# Reading the interface between a minibinder and an Xre family protein

A tryptophan, the only one in the site, sits on a helix of our target, an Xre family DNA-binding protein from Desulfovibrionaceae. Nearby are two phenylalanines, an acidic stretch and a short strand. Our starting design, a 73-residue minibinder, reaches across all of them.

Target sequence: MNAPIKHQIIHGPDGNPLYAVISWEDFEEHFEGKADEEVFIPHEVVVLNLEGDMSLIRAWREHLKLSQREVAGRMNISQPAYAKMEAKDARPRVTTLKKIADAMGIEWEQLREG

Starting binder: SRRVVVILEIPNPSGEPVDVLFVLDPDNRLRAYELRDGEPSRYVSVEVPDPERMSEEELVELMERVARRYLLR

Predicted starting complex, target first:
Amino acid sequence: MNAPIKHQIIHGPDGNPLYAVISWEDFEEHFEGKADEEVFIPHEVVVLNLEGDMSLIRAWREHLKLSQREVAGRMNISQPAYAKMEAKDARPRVTTLKKIADAMGIEWEQLREG
Amino acid sequence: SRRVVVILEIPNPSGEPVDVLFVLDPDNRLRAYELRDGEPSRYVSVEVPDPERMSEEELVELMERVARRYLLR
Repeated sequence: MNAPIKHQIIHGPDGNPLYAVISWEDFEEHFEGKADEEVFIPHEVVVLNLEGDMSLIRAWREHLKLSQREVAGRMNISQPAYAKMEAKDARPRVTTLKKIADAMGIEWEQLREG
Repeated sequence: SRRVVVILEIPNPSGEPVDVLFVLDPDNRLRAYELRDGEPSRYVSVEVPDPERMSEEELVELMERVARRYLLR
């Protein structure tokens, strides 16, 4: 049976978000190896997606240095059809995400919006 | 090399508060674990190429954005 982990709670000035700091040893004892990595996202993709406000699909395409035409060609569809799939407000189905991921050489989970 | 282990409470898209464990390990990866009743479930990781140049405020802001965009559903 594991005891609750001791931590330090830090409050923002006016009830802002609360956070806790725990030791590396407590992390290793209670958390390391206990869950699987679902997704890895490179820094450039994070920057393009979060700061650039691009869809995750577009952020990955630009990171991989692929044009829309190249991805569409690999998918055997028109470039305009592909462009709609990567638009910021698009909601492609999982089957479409899998085809895009295959065309890009990445795993479809890396394109899934939360 | 910088090691950071932090738990933040972050609202999911439904507005429910979720505890997220963030780990910044020596190989410059930030891992974000969703916690359920204090137990880790799945996690995502992002590359952070020079974390020692980030302020605490910048790092916490990144942590929250990573969880909201990539982890919490």

Every structure and binding effect described here is computed rather than measured. Each round makes substitutions in the parent sequence, the best binder so far, and is judged against it. Residues belong to the binder unless marked as the target's.

## Round 1: L62H and R73N

Problem: Do L62H and R73N weaken the interaction with the target?

Solution: No, the predicted interaction is essentially unaffected, and the parent sequence stays. Arg73 forms a salt bridge with target Glu38 but lies near the like charge of target Arg112. Neutral Asn73 gives up both and rests against target Glu113, perhaps an even trade. On the binder's helix, His62 grazes the target as lightly as leucine does.

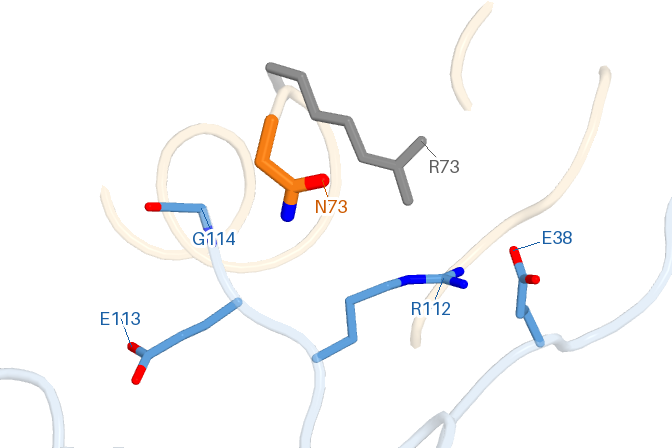
R73N near target Glu38, Arg112 and Glu113, with the old side chain gray, the new one orange and target residues blue. The close-ups each come from a single predicted structure, whose polar contacts are dashed; only those that persist from model to model count as bonds in the text.

## Round 2: V5E, Y43V and R73N

Problem: Would V5E, Y43V and R73N strengthen the binder's grip?

Solution: Yes, predicted binding strengthens, and this variant becomes the parent sequence. On the fourth strand, Tyr43 makes backbone hydrogen bonds with target Asp36 and Glu38. Val43, a good strand former, pairs with target Val39 instead, while Arg29 and Arg31 redirect their salt bridges to target Glu38. Asn73 hydrogen-bonds to target Arg112, and Glu5 keeps only valine's contact with target Trp24. The rearranged pairing may explain the gain, but no substitution is isolated.

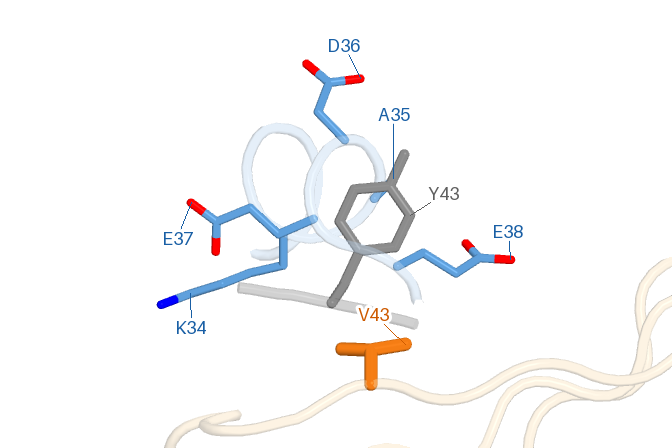
Y43V beside the target stretch from Lys34 to Glu38.

## Round 3: R29M, R65N and Y70F

Problem: With R29M, R65N and Y70F, is binding tightened or loosened?

Solution: Greatly loosened, by prediction, and no reliable binding arrangement emerges. In the parent sequence, Arg29 and Arg65 form salt bridges with target Glu38 and Glu51, and Tyr70 hydrogen-bonds to target Asn49. The replacements remove both charges and the tyrosine hydroxyl, so any of them could be responsible.

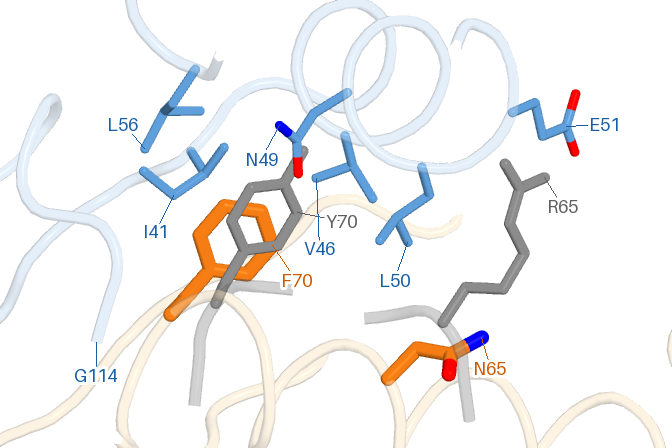
Y70F and R65N near target Asn49, Leu50, Glu51 and Leu56.

## Round 4: R29E, D37N and Y70N

Problem: How should the R29E, D37N and Y70N variant rank against the parent sequence?

Solution: Far below it in predicted binding, with no dependable placement on the target. Glu29 would bring a negative charge toward target Glu38, and Asn70 lacks the ring that lies against target Asn49 and Leu56. Both are likelier causes than the change at Asp37, a loop residue with no lasting contact.

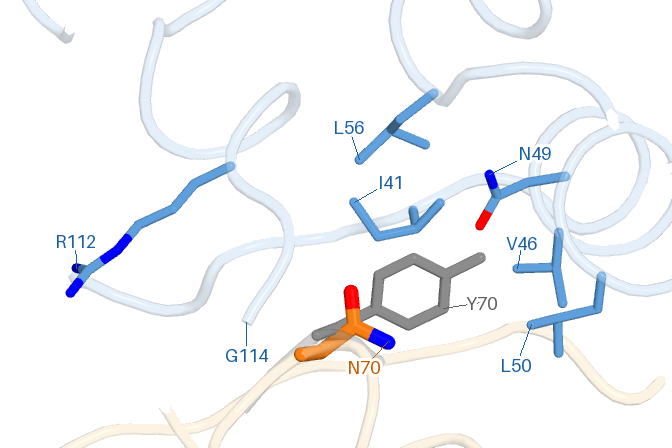
Y70N, with the variant laid onto the earlier design's pose, near target Ile41, Asn49 and Leu56.

## Round 5: S45E and V46S

Problem: What do S45E and V46S do to affinity?

Solution: They lower predicted affinity sharply. Glu45 keeps the backbone pairing with target Val39 and Ile41 but loses serine's hydrogen bond to target Glu38, and Arg29 loses its salt bridge there too. Ser46 exchanges a nonpolar contact with target Val46 for a hydrogen bond to the backbone of target Ile41. Backbone pairing alone seems insufficient.

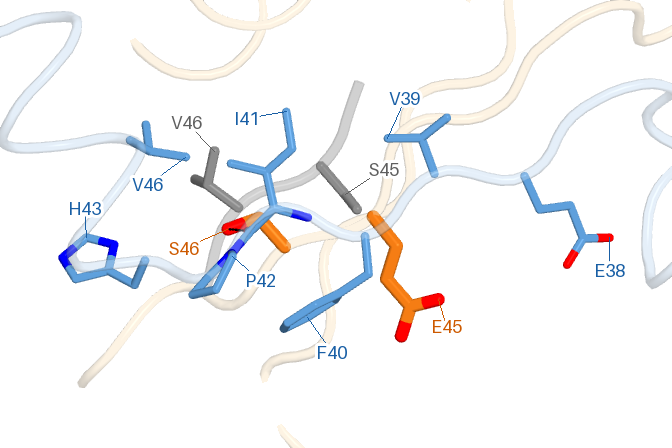
S45E and V46S along target Glu38 to His43, with target Val46.

## Round 6: L21W and E56M

Problem: Do L21W and E56M weaken the interaction?

Solution: Yes, the modelled interaction weakens. Leu21, on the second strand, nestles against target Phe27 and Phe31, whereas the bulkier Trp21 meets target Trp24 and Phe27. Leaving target Phe31 may be the cost. Position 56 makes no lasting contact either way, though it could affect the binder's helix.

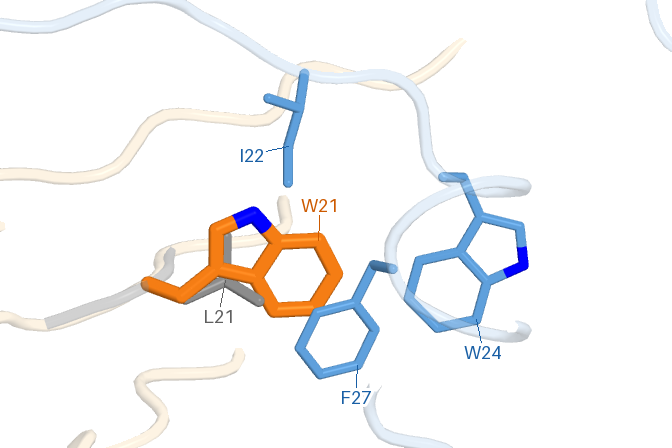
L21W, with the old binder laid onto the new pose, beside target Ile22, Trp24 and Phe27.

## Round 7: I7N and Y33R

Problem: Would I7N and Y33R strengthen the grip?

Solution: No, the predicted grip weakens. On the third strand, Arg33 still lies against target Phe31, as tyrosine does, and adds a hydrogen bond to its backbone. But Pro40 comes away from target Phe31 and Lys34, suggesting that a flexible, charged chain supports this patch less well than a ring. Asn7, with no steady contact, may also unsettle the first strand.

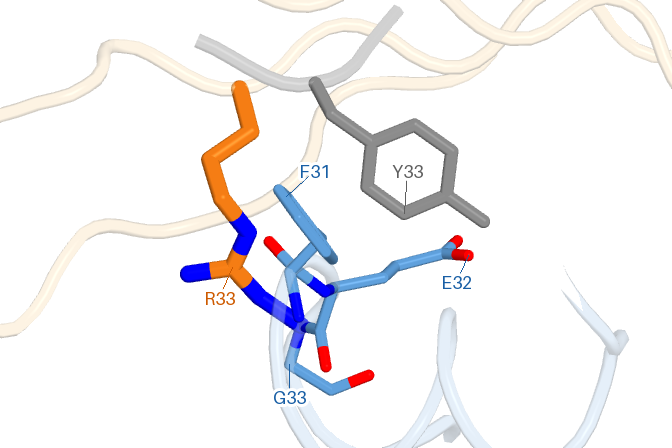
Y33R beside target Phe31, Glu32 and Gly33.

## Round 8: V44F, V46L and E56H

Problem: With V44F, V46L and E56H, is binding tightened or loosened?

Solution: Seemingly neither, according to the prediction, so the parent sequence stays. Phe44 presses on target Val39 and Ile41, which valine only brushes, while Leu46 has a lighter hold on target Val46. His56 just reaches target Leu18. The binder shifts and Leu21 leaves target Phe27, so gains and losses may cancel.

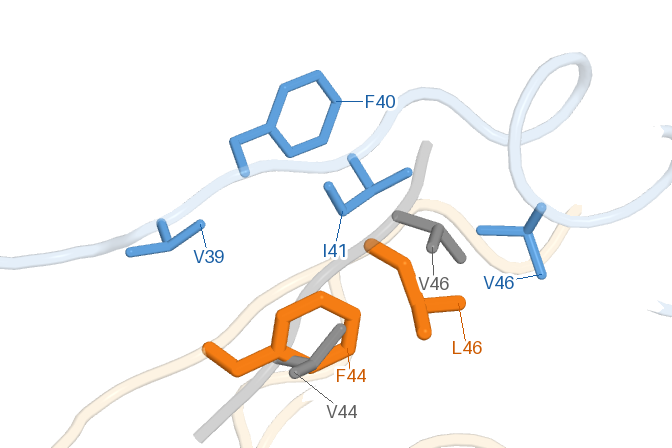
V46L and V44F against target Val39, Phe40, Ile41 and Val46.

## Round 9: R31A and P49K

Problem: Where should the R31A and P49K variant rank?

Solution: Below the parent sequence in predicted binding. Alanine cannot make the salt bridge that Arg31 forms with target Glu38, and Arg29 and Ser45 lose their bonds to that glutamate as well. Lys49 still touches target His43, but gives up proline's rigidity in the loop. Either change could contribute.

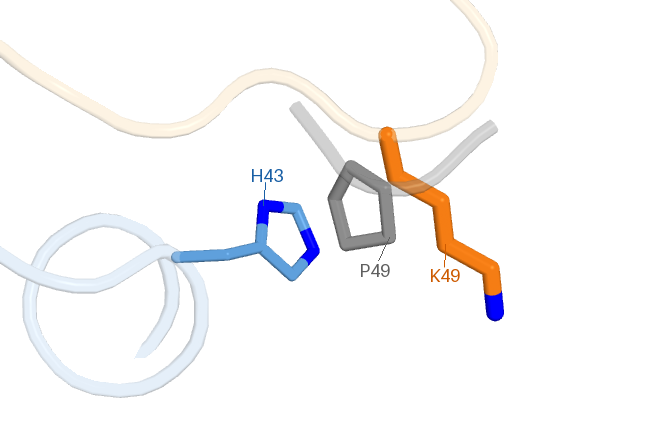
P49K beside target His43.

## Round 10: R3F and P49V

Problem: What do R3F and P49V do to affinity?

Solution: They lower computed affinity greatly. Yet Phe3 lies on target Trp24 as arginine does, and Val49 keeps proline's contact with target His43. The contacts do not explain a loss this large.

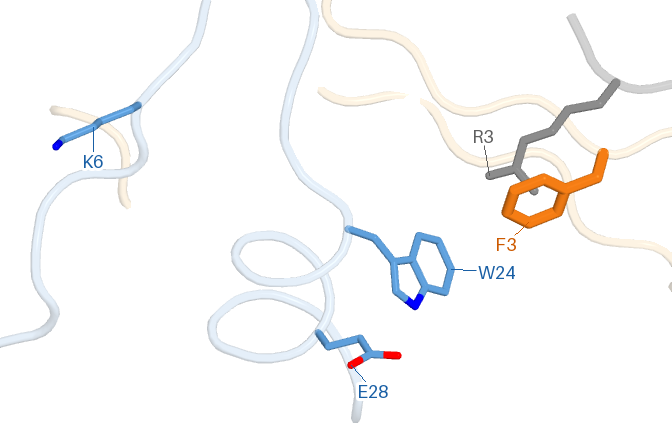
R3F near target Lys6, Trp24 and Glu28.

## Round 11: E47D and P51A

Problem: Do E47D and P51A weaken the interaction?

Solution: No, the predicted interaction tightens, and both enter the parent sequence. At the end of the fourth strand, the shorter Asp47 keeps its contact with target Phe40 and a backbone hydrogen bond to target His43, though it stops packing against that histidine. Position 51 has no steady contact before or after, and Glu5 slips off target Trp24. Nothing in these contacts accounts for the gain.

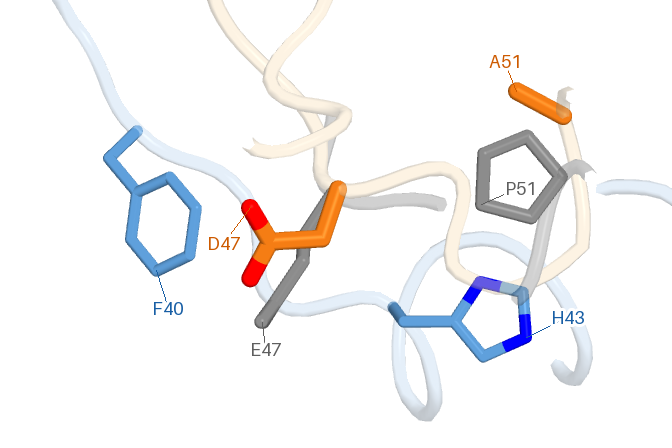
E47D and P51A, shown with target Phe40 and His43.

## Round 12: L35E, R42K and R65V

Problem: Would L35E, R42K and R65V strengthen the grip?

Solution: No, predicted binding stays roughly where it is, and none is kept. Glu35 still touches target Phe31, and Val65 still touches target Leu50, though without arginine's hydrogen bond. Lys42 trades a hydrogen bond to target Gly114 for a salt bridge with target Glu37. Arg29 and Arg31 lose their bridges to target Glu38, but Arg31 finds target Glu32, so the new charge pairs may compensate.

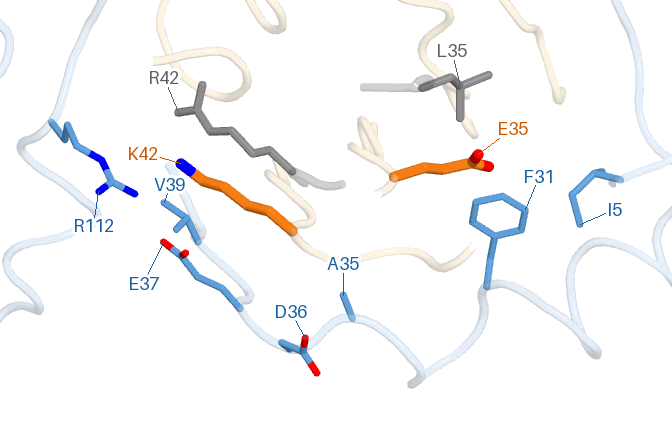
R42K and L35E near target Phe31, Glu37 and Arg112.

## Round 13: E5A and Y33Q

Problem: With E5A and Y33Q, is binding tightened or loosened?

Solution: Loosened, as modelled. Tyr33 lies against target Phe27 and Phe31, while Gln33 only skims target Phe31 and Lys34. Ala5 picks up target Phe27, but the arginine bridges to target Glu38 disappear. Together with round 7, this suggests that position 33 benefits from a ring, although neither round changes it alone.

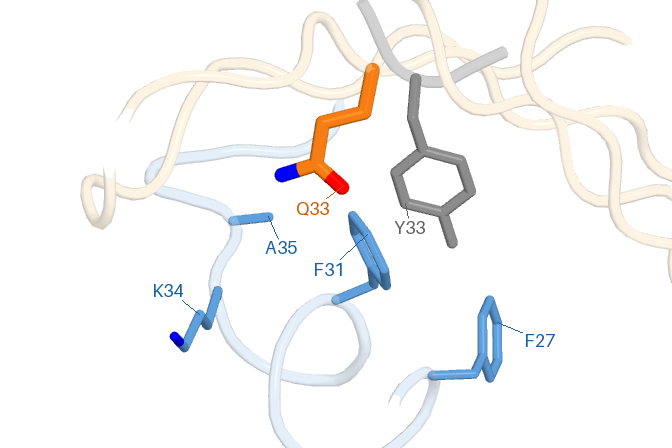
Y33Q among target Phe27, Phe31, Lys34 and Ala35.

## Round 14: V6I, S41I and R69V

Problem: How should the V6I, S41I and R69V variant rank?

Solution: Far below the parent sequence in computed binding. From the helix, Arg69 hydrogen-bonds to target Asn49 and reaches target Glu113. Short, nonpolar Val69 does neither, though it stays on target Leu50. Ile6 loses valine's contact with target Tyr19, and Ile41 gains a backbone hydrogen bond to target Asp36. The arginine is a plausible cause, but the substitutions cannot be separated.

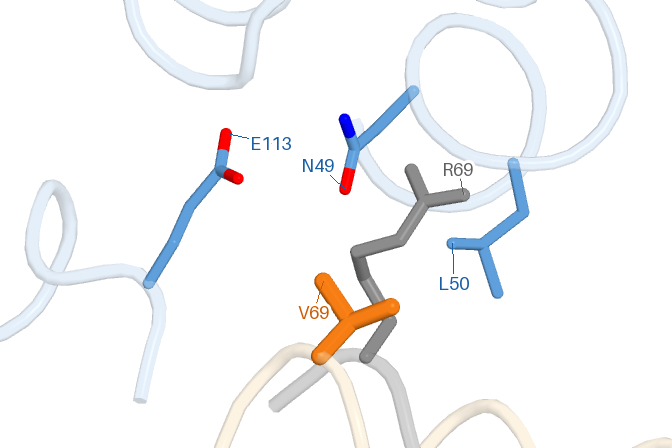
R69V near target Asn49, Leu50 and Glu113.

## Round 15: V23L and S41I

Problem: What do V23L and S41I do to affinity?

Solution: They lower predicted affinity steeply. Leu23 keeps valine's contact with target Phe27. Ile41 grazes target Ala35 and Asp36, where serine has no steady contact, and Arg29 and Arg31 lose their bridges to target Glu38. Since S41I also features in round 14, bulk here may disturb how the fourth strand sits.

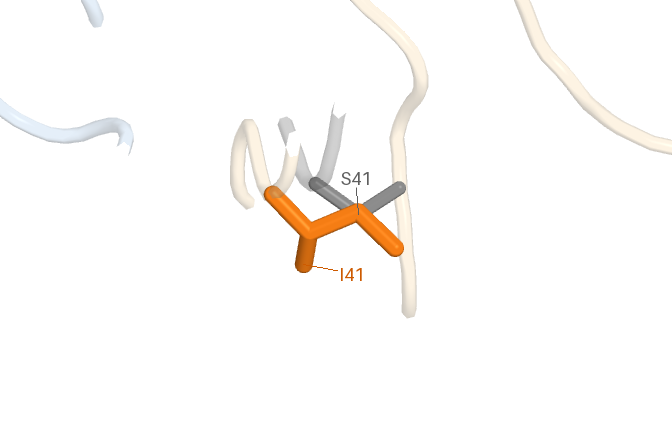
S41I, with no target residue close enough to be drawn.

## Round 16: P40L, S45F and R69T

Problem: Do P40L, S45F and R69T weaken the interaction?

Solution: Yes, drastically by prediction, and the binder finds no trustworthy position. In the parent sequence, Pro40 fits against target Phe31 and Lys34, Ser45 bonds to target Glu38, and Arg69 bonds to target Asn49. Phenylalanine offers bulk without a hydroxyl, threonine lacks arginine's reach, and leucine frees the backbone. Any could matter.

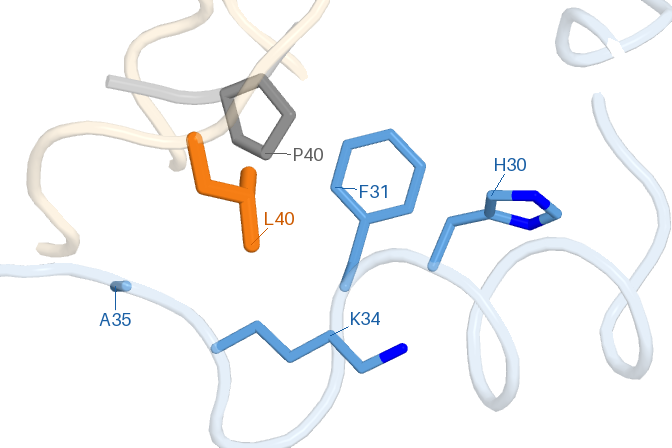
P40L beside target His30, Phe31, Lys34 and Ala35.

## Round 17: V6I, P49H and Y70N

Problem: Would V6I, P49H and Y70N strengthen the grip?

Solution: No, the predicted grip is far weaker, with no credible complex to inspect. The substitutions alter the partners of target Tyr19, His43 and Asn49, respectively. As in rounds 3 and 4, a variant lacking Tyr70 cannot be placed, which suggests that its ring and hydroxyl work together, though other changes always accompany its loss.

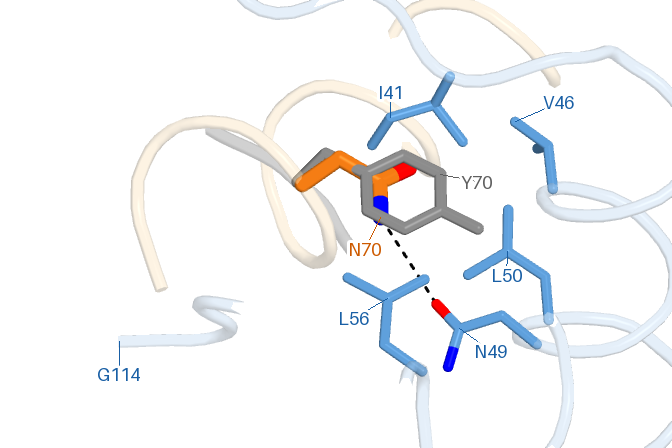
Y70N near target Ile41, Val46, Asn49 and Leu56.

## Round 18: N12D and L62H

Problem: With N12D and L62H, is binding tightened or loosened?

Solution: Tightened, the prediction says, and both are kept. Position 12 makes no steady contact either way, and His62 brushes target Val46 as well as the target Leu50 that leucine grazes. Further along, Tyr70 gains contact with target Ile41 and Val46, and Asn73 with target Glu113. The helix may seat better, but L62H is also part of the level result in round 1, so the credit is uncertain.

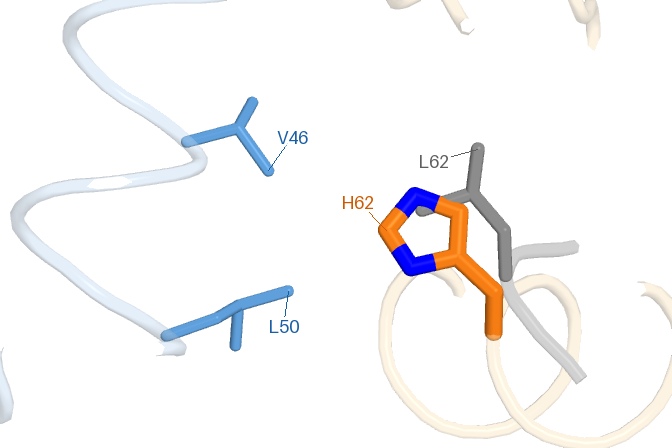
L62H beside target Val46 and Leu50.

## What the target wants from a binder

The best design carries V5E, N12D, Y43V, E47D, P51A, L62H and R73N. Its modelled interface is confident, and its predicted binding is far better than that of the starting design.

Final binder: SRRVEVILEIPDPSGEPVDVLFVLDPDNRLRAYELRDGEPSRVVSVDVPDAERMSEEELVEHMERVARRYLLN

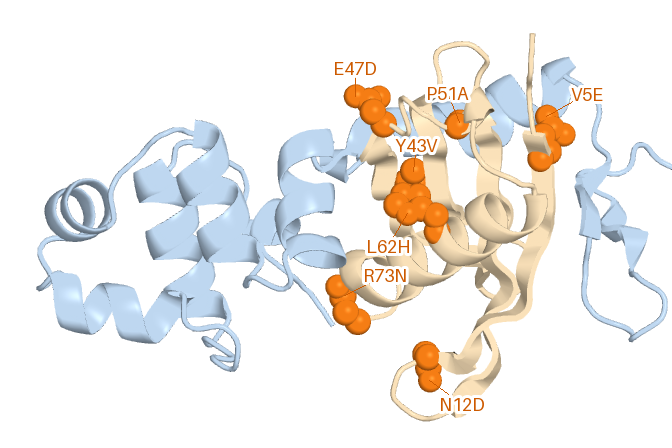
The whole final complex, with the target pale blue, the binder pale orange and the side chains that differ from the start as orange spheres.

Every round changes several residues, so the preferences at single positions are inferences. The predictions favor a binder strand paired with target Val39 and Ile41, carrying valine at 43, small serines at 41 and 45, and a nonpolar residue at 46. Arg29, Arg31 and Ser45 supply positive charge and a hydroxyl to target Glu38, although other salt bridges may sometimes stand in.

Against target Phe27 and Phe31, the predictions favor the ring of Tyr33, flanked by compact Leu21, Val23 and Pro40. Arg3 covers target Trp24, while Asp47 and Pro49 meet target Phe40 and His43. On the binder's helix, the long Arg69 and the aromatic Tyr70 both hydrogen-bond to target Asn49, with the tyrosine also lying against nonpolar neighbors.

The predictions argue against adding bulk at 21, 41 or 45, putting an acid at 29 or 45, shortening Arg69, and replacing Tyr33, Pro49 or Tyr70.